# Tuning a nanobody against a methyltransferase DNA-binding domain

The target is a bacterial methylated-DNA-[protein]-cysteine S-methyltransferase DNA binding domain-containing protein.

Target sequence: MTTGDHSPFTAQVLAVLRSIPRGRVLSYGDVAALSGSPRAARQVVRILSTMSTRYNLPWHRVIGKDGAIRLPRGGGYEEQEAELRSEGVEVAEGKVDLVRFRADMEEVQIRSQGIQNR

Starting nanobody, numbered sequentially rather than by an antibody scheme: QVQLVESGGGLVQTGDSLRLSCAASGRTISDYNVGWFRQAPGKERELVAAIIILINKPYYADFAKGRFTISRDNAKNMLYLRMSSLKPEDTAVYYCAASRDGFNVLSPEGYDYWGQGTQVTVSS

A model of the two together, with the target as the first chain:
């Protein structure tokens, strides 16, 4: 499936998600903003929830704006924690230190535009 | 909009097996979190099992582990619950449910679409 099969917003979300570097995180709101709709964080959640497996998206790199893992225990929390830790991201009491681990938004934006332009 | 219709309930004896089916229509459920819930008289509706699409894994309540299997058939737009080693404590109305919300998938509040329920009664 290609990005041409999706709305422009969804296509940009996919490109942004694929542009988050290994070992870095963004919030749902960060992804929405980089995708052109800064108020669409709920739509980002729905895209991640329903499309991540099929499109092999790095859903584990997206967290709450306070650094918190939003997935419930037994419902994705442990998997996200483990995937983040496997990338060198510290997770303490369900939170990531955004000062240390938030991705550079300009770098992600540039990378995502390269994906869209290809 | 998804419509869900359960079937396969009935009266069985302790130790029997039973397969519940849930037919979905209106939209394909392949991209939905799907689950089975149950409600016994005088009790709250509780999760039995779910398929959590984000992690592509089933989740089972403790009482269901080792006895129940959730599965789905995307081509037929069907969800199933195979129940084995049934006990009188499993007597309940069983509900099929679906949601696109990725956060609250282990409780009834996280599900948007519900079937009417099918009665399972397990006699001693």
């Amino acid at each position: 499936m290609t990005t041409g099969d999706h709305s422009p917003f969804t296509a940009q979300v996919l490109a942004v998600l694929r542009s988050i570097p290994r070992g870095r995180v963004l919030s749902y709101g960060d992804v929405a903003a980089l995708s052109g709709s800064p108020r669409a964080a709920r739509q980002v959640v729905r895209i991640l929830s329903t499309m991540s497996t099929r499109y092999n998206l790095p859903w584990h790199r997206v967290i709450g704006k306070d650094g918190a893992i939003r997935l419930p225990r037994g419902g994705g929390y442990e998997e996200q924690e483990a995937e983040l830790r496997s990338e060198g991201v510290e997770v303490a009491e369900g939170k990531v230190d955004l000062v240390r681990f938030r991705a550079d938004m300009e770098e992600v934006q540039i990378r995502s535009q390269g994906i869209q332009n290809r | 909009q998804v419509q869900l219709v359960e079937s396969g309930g009935g009266l069985v004896q302790t130790g029997d097996s039973l397969r519940l089916s849930c037919a979905a229509s209106g939209r394909t459920i392949s991209d939905y979190n799907v689950g089975w819930f149950r409600q016994a008289p005088g009790k709250e509706r509780e999760l039995v099992a779910a398929i959590i699409i984000l992690i592509n894994k089933p989740y089972y309540a403790d009482f269901a582990k080792g006895r129940f299997t959730i599965s789905r058939d995307n081509a037929k737009n069907m969800l199933y619950l195979r129940m084995s080693s049934l006990k009188p404590e499993d007597t309940a109305v069983y509900y099929c449910a679906a949601s696109r919300d990725g956060f609250n998938v282990l409780s009834p509040e996280g599900y948007d679409y519900w079937g009417q329920g099918t009665q399972v009664t397990v006699s001693s």

All the structures and binding outcomes here are computed predictions, not measurements.

## 1. R100P

R100, in the binder's CDR3, makes a backbone hydrogen bond to target S49. Does R100P strengthen or weaken the complex relative to the starting design, our first reference?

Prediction: It weakens it greatly. The mutant has no reliable docked position. Proline restricts the backbone and lacks an amide hydrogen, either of which could disrupt this loop.

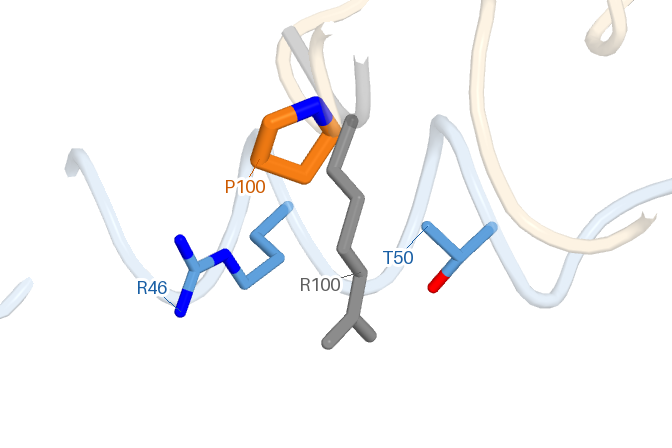
R100P near target R46 and T50, with the old side chain gray, the new one orange and target residues blue. In every panel, a dashed line is a polar contact in that particular model; the discussion ignores those that don't recur across predictions.

## 2. P58A+R100D

The binder's P58, in CDR2, has no consistent target contact, while R100 bonds to target S49. What verdict describes the effect of P58A+R100D on binding?

Prediction: Improvement. This mutant becomes the reference. A58 makes no lasting contact either, but D100 rests against target R46 and forms a salt bridge with it. Replacing a like charge with an opposite one probably helps, although the two mutations are not tested separately.

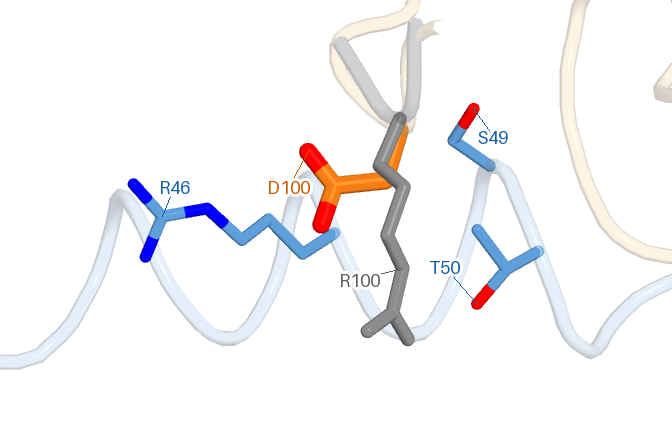
R100D beside target R46, S49 and T50.

## 3. I55N

CDR2's I55 lies against target W59, G75, G76 and E79. Does I55N make this nanobody a better binder?

Prediction: No, a far worse one. No convincing complex emerges. Asparagine is polar and probably cannot replace isoleucine's hydrophobic packing against the tryptophan and the glycine-rich loop.

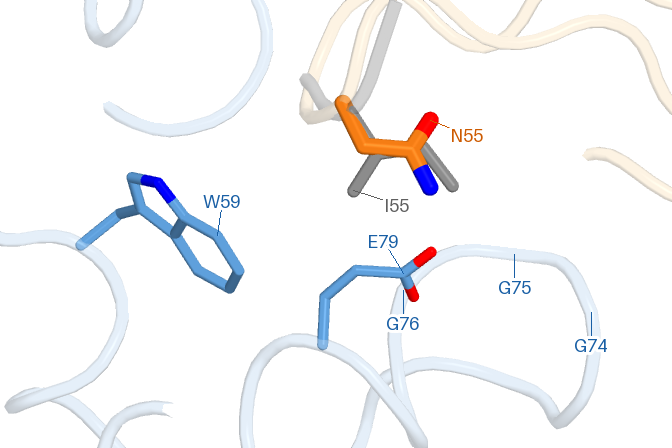
I55N overlaid on the reference pose, with target W59, G74, G75, G76 and E79.

## 4. N33K+L54I

In the reference, CDR1's N33 hydrogen-bonds to target S49, and CDR2's L54 touches target W59 and L71. Would binding suffer with N33K+L54I?

Prediction: Yes, severely. The binder's placement becomes uncertain. A long, charged lysine or isoleucine's branching near the backbone might fit poorly, but neither can be singled out.

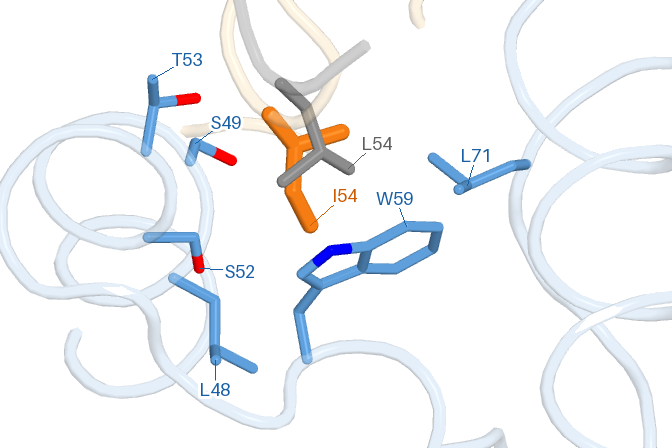
L54I among target L48, S49, S52, T53, W59 and L71.

## 5. F103V

CDR3's F103 meets target Y28, V45 and R70. Does F103V strengthen or weaken the complex?

Prediction: It strengthens it, and the mutation carries forward. V103 keeps target V45 and R70 but no longer reaches Y28, and binder I55 loses its contact with target W59. These losses do not explain the gain, though a smaller hydrophobic side chain may sit more comfortably here.

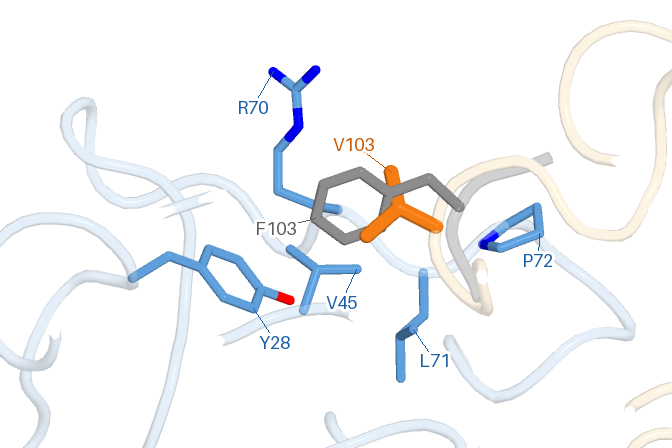
F103V with target Y28, V45, R70, L71 and P72.

## 6. D31T

CDR1's D31 only grazes target T50. What effect does D31T have on binding?

Prediction: None. The reference stays. T31 brushes target S49 and T50, contacts probably too light to matter much.

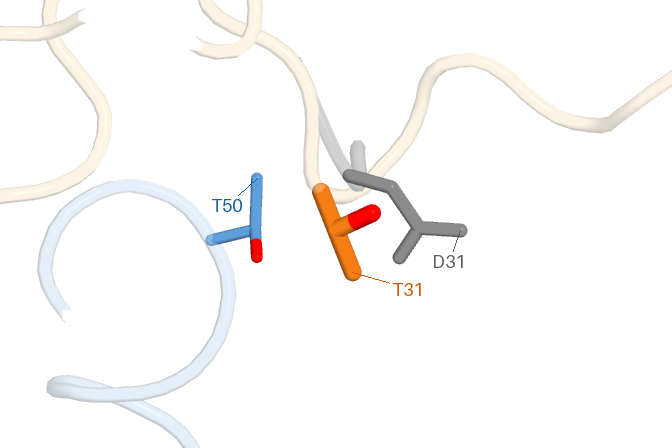
D31T next to target T50.

## 7. L106N

CDR3's L106 leans on target P72. Does L106N make a better binder?

Prediction: No, a much worse one. The mutant cannot be placed with confidence. Proline's nonpolar ring probably suits leucine, while offering asparagine's amide little in return for shedding water.

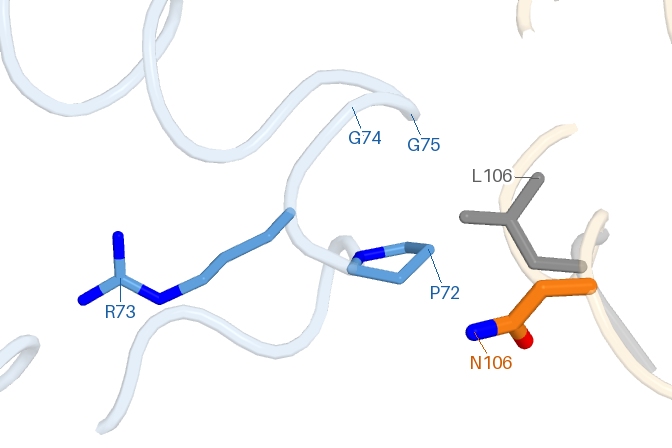
L106N overlaid on the reference pose, with target P72, R73, G74 and G75.

## 8. D100F+L106G

Binder D100 pairs with target R46 and makes a backbone hydrogen bond to S49, while binder L106 covers target P72. Would D100F+L106G hurt binding?

Prediction: Yes, badly. No dependable binding arrangement appears. Phenylalanine cannot form the salt bridge, and glycine has no side chain to cover the proline, so both may contribute.

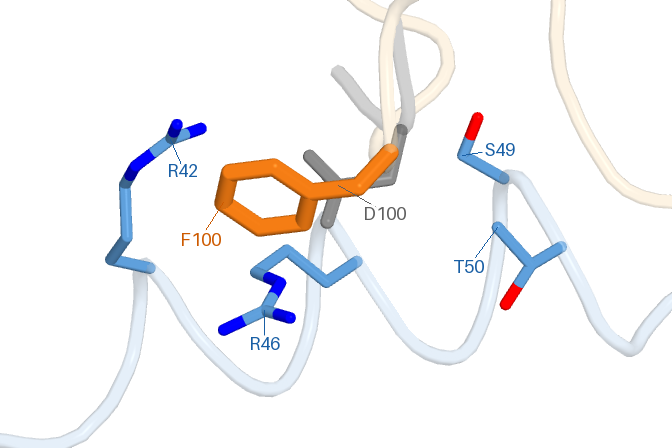
D100F overlaid on the reference pose, with target R42, R46, S49 and T50.

## 9. G102M

CDR3's G102 makes a backbone hydrogen bond to target S49. Does G102M make the complex stronger or weaker?

Prediction: Stronger, and this mutant becomes the reference. M102 keeps the bond and nestles against target Y28, L48, S49 and L71, probably filling a largely hydrophobic space that glycine leaves empty. Elsewhere, binder D31 settles against target T50, while binder N33 and L54 lose their respective contacts with target S49 and L71.

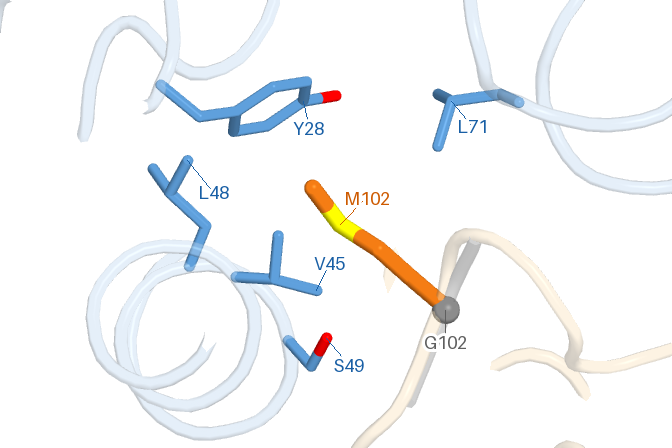
G102M among target Y28, V45, L48, S49 and L71.

## 10. I52N+V103F

CDR2's I52 touches target G75, and CDR3's V103 meets target V45 and R70. Which word sums up the effect of I52N+V103F on binding?

Prediction: Decline, and a steep one. N52 hydrogen-bonds to the backbone of target G75, and F103 adds target Y28 and L71. Binder L54 and I55 regain packing, but D31, Y59 and L106 lose theirs. The restored phenylalanine has already fared worse than valine, and a polar residue at position 52 may add to the cost.

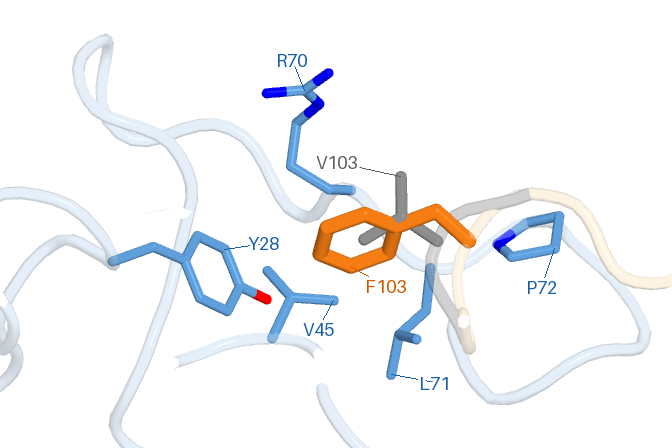
V103F with target Y28, V45, R70, L71 and P72.

## 11. D100Y

Binder D100 holds a salt bridge with target R46 and a backbone bond to S49. Does D100Y improve the binder?

Prediction: No, it makes it worse. Y100 keeps the backbone bond and both touches and hydrogen-bonds to target R46, but a neutral side chain is probably a poor substitute for an opposite charge. Binder M102 also loses its bond to target S49, while binder N33 gains one.

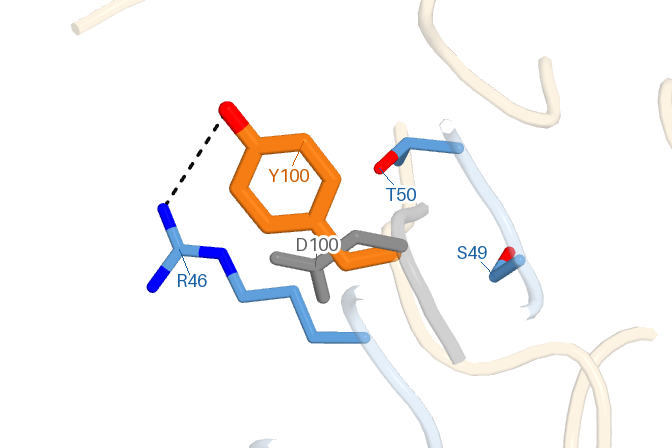
D100Y beside target R46, S49 and T50.

## 12. D100R+M102F

Binder D100 pairs with target R46, and binder M102 sits among target Y28, L48, S49 and L71. Would binding suffer under D100R+M102F?

Prediction: Yes, it would. F102 keeps methionine's contacts and adds target V45. R100 lies against target R46 and T50, bringing positive charges together. Repulsion is a plausible cause, but phenylalanine's own effect is unresolved.

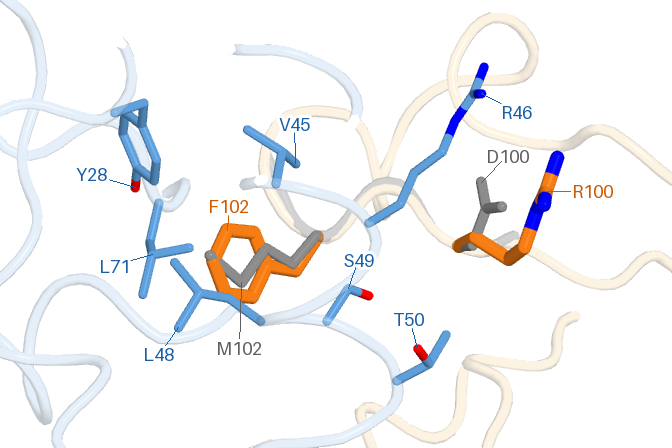
D100R+M102F with target Y28, V45, R46, L48, S49, T50 and L71.

## 13. Y59F+L106P

CDR2's Y59 and CDR3's L106 rest on the same target loop, at G74 and P72 respectively. Does Y59F+L106P strengthen or weaken the complex?

Prediction: It weakens it sharply. The modelled complex is too uncertain to assign contacts. Proline may distort CDR3, and the loss of tyrosine's hydroxyl could also matter.

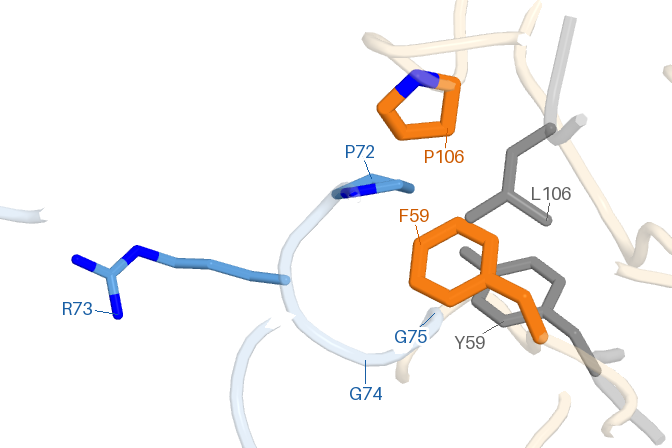
Y59F+L106P along target P72, R73, G74 and G75.

## 14. D31S+D112T

Binder D31 now rests on target T50, while CDR3's D112 just skims target R46. What change in binding follows D31S+D112T?

Prediction: None. The reference is kept. S31 still touches target T50, and T112 has no persistent contact, suggesting that neither negative charge is needed.

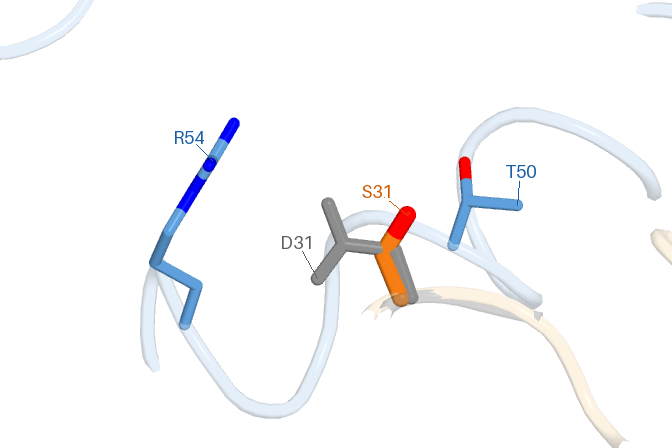
D31S near target T50 and R54.

## 15. Y59E+L106I

Binder Y59 contacts target G74, and binder L106 contacts target P72. Is the nanobody a better binder with Y59E+L106I?

Prediction: No, a far worse one. Both new residues keep the same partners, so the contacts explain little. Glutamate may be a poor replacement for a flat ring against glycine, or isoleucine may fit the proline less well.

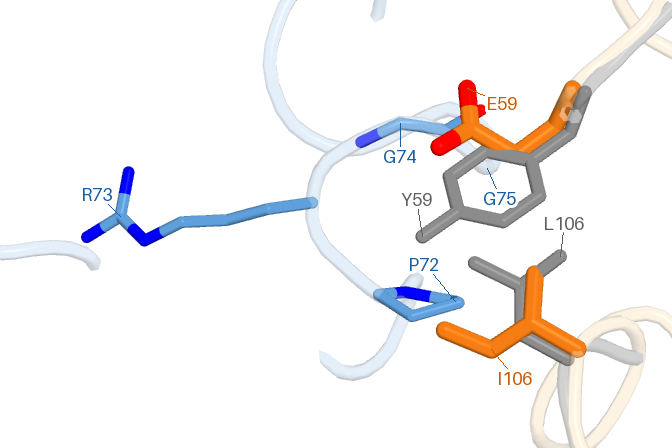
Y59E+L106I along target P72, R73, G74 and G75.

## 16. M102L

Binder M102 touches target Y28, L48 and L71, and both contacts and hydrogen-bonds to S49. Would binding suffer with M102L?

Prediction: Yes, it would. L102 gains target V45 but loses Y28 and the backbone bond to S49. New contacts from binder N33 and V105 apparently do not compensate. Methionine's longer, unbranched chain probably follows this space better.

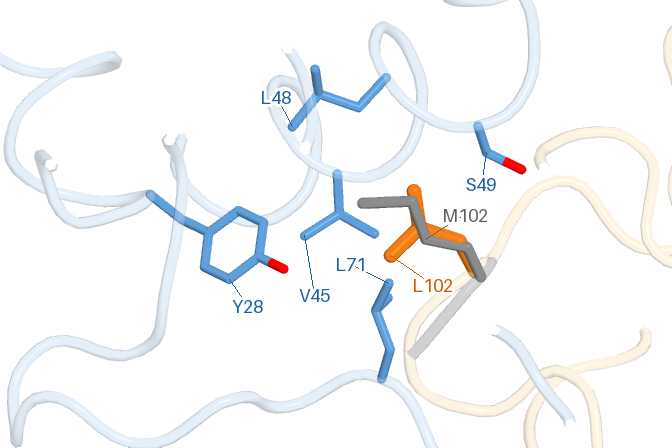
M102L among target Y28, V45, L48, S49 and L71.

## 17. Y59M+D101V

Binder Y59 lies on target G74, while CDR3's D101 scarcely reaches target V45 and S49. Does Y59M+D101V tighten or loosen the complex?

Prediction: It loosens it greatly. M59 keeps target G74, and V101 gains packing with target V45 and a backbone bond to S49. However, binder V103 and D100 respectively lose those same contacts. CDR3 may have shifted unfavorably, though losing the ring at position 59 could equally be responsible.

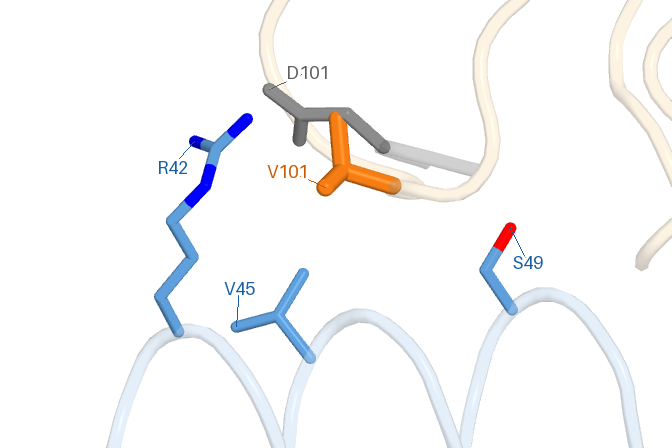
D101V near target R42, V45 and S49.

## What this target wants

The best design carries P58A+R100D+G102M+F103V. It is predicted to bind far better than the starting nanobody, with a confidently modelled interface.

Final sequence: QVQLVESGGGLVQTGDSLRLSCAASGRTISDYNVGWFRQAPGKERELVAAIIILINKAYYADFAKGRFTISRDNAKNMLYLRMSSLKPEDTAVYYCAASDDMVNVLSPEGYDYWGQGTQVTVSS

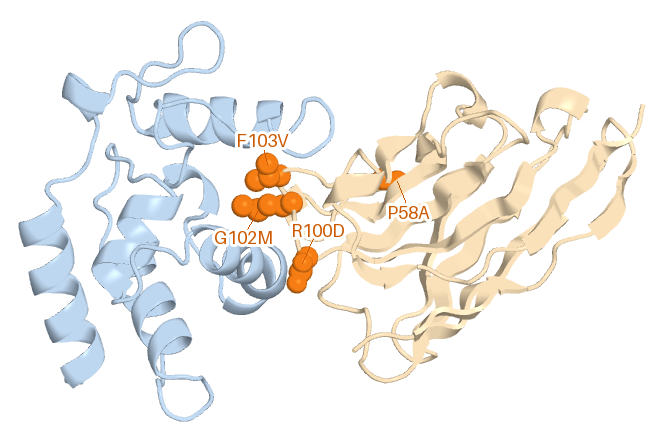
The final complex, with the target pale blue, the binder pale orange and the side chains of P58A+R100D+G102M+F103V as orange spheres.

In the binder's CDR3, the predictions favor a negative charge at position 100 facing target R46, a flexible methionine at 102 reaching target Y28, L48 and L71, and a compact valine at 103 against target V45 and R70.

Along the target loop from P72 to G76, they favor keeping the binder's hydrophobic I55 and L106. Binder I52, L54 and Y59 also look worth preserving, although each is only changed alongside another mutation. Binder I53's backbone bond to target T53 and binder K57's salt bridge with target E79 remain in the model but are untested. Binder positions 31 and 112 tolerate the small polar replacements tried.

The predictions argue against asparagine at binder positions 55 or 106, proline or loss of the negative charge at 100, and leucine in place of methionine at 102. Matching charge and shape appears to matter more than simply adding contacts.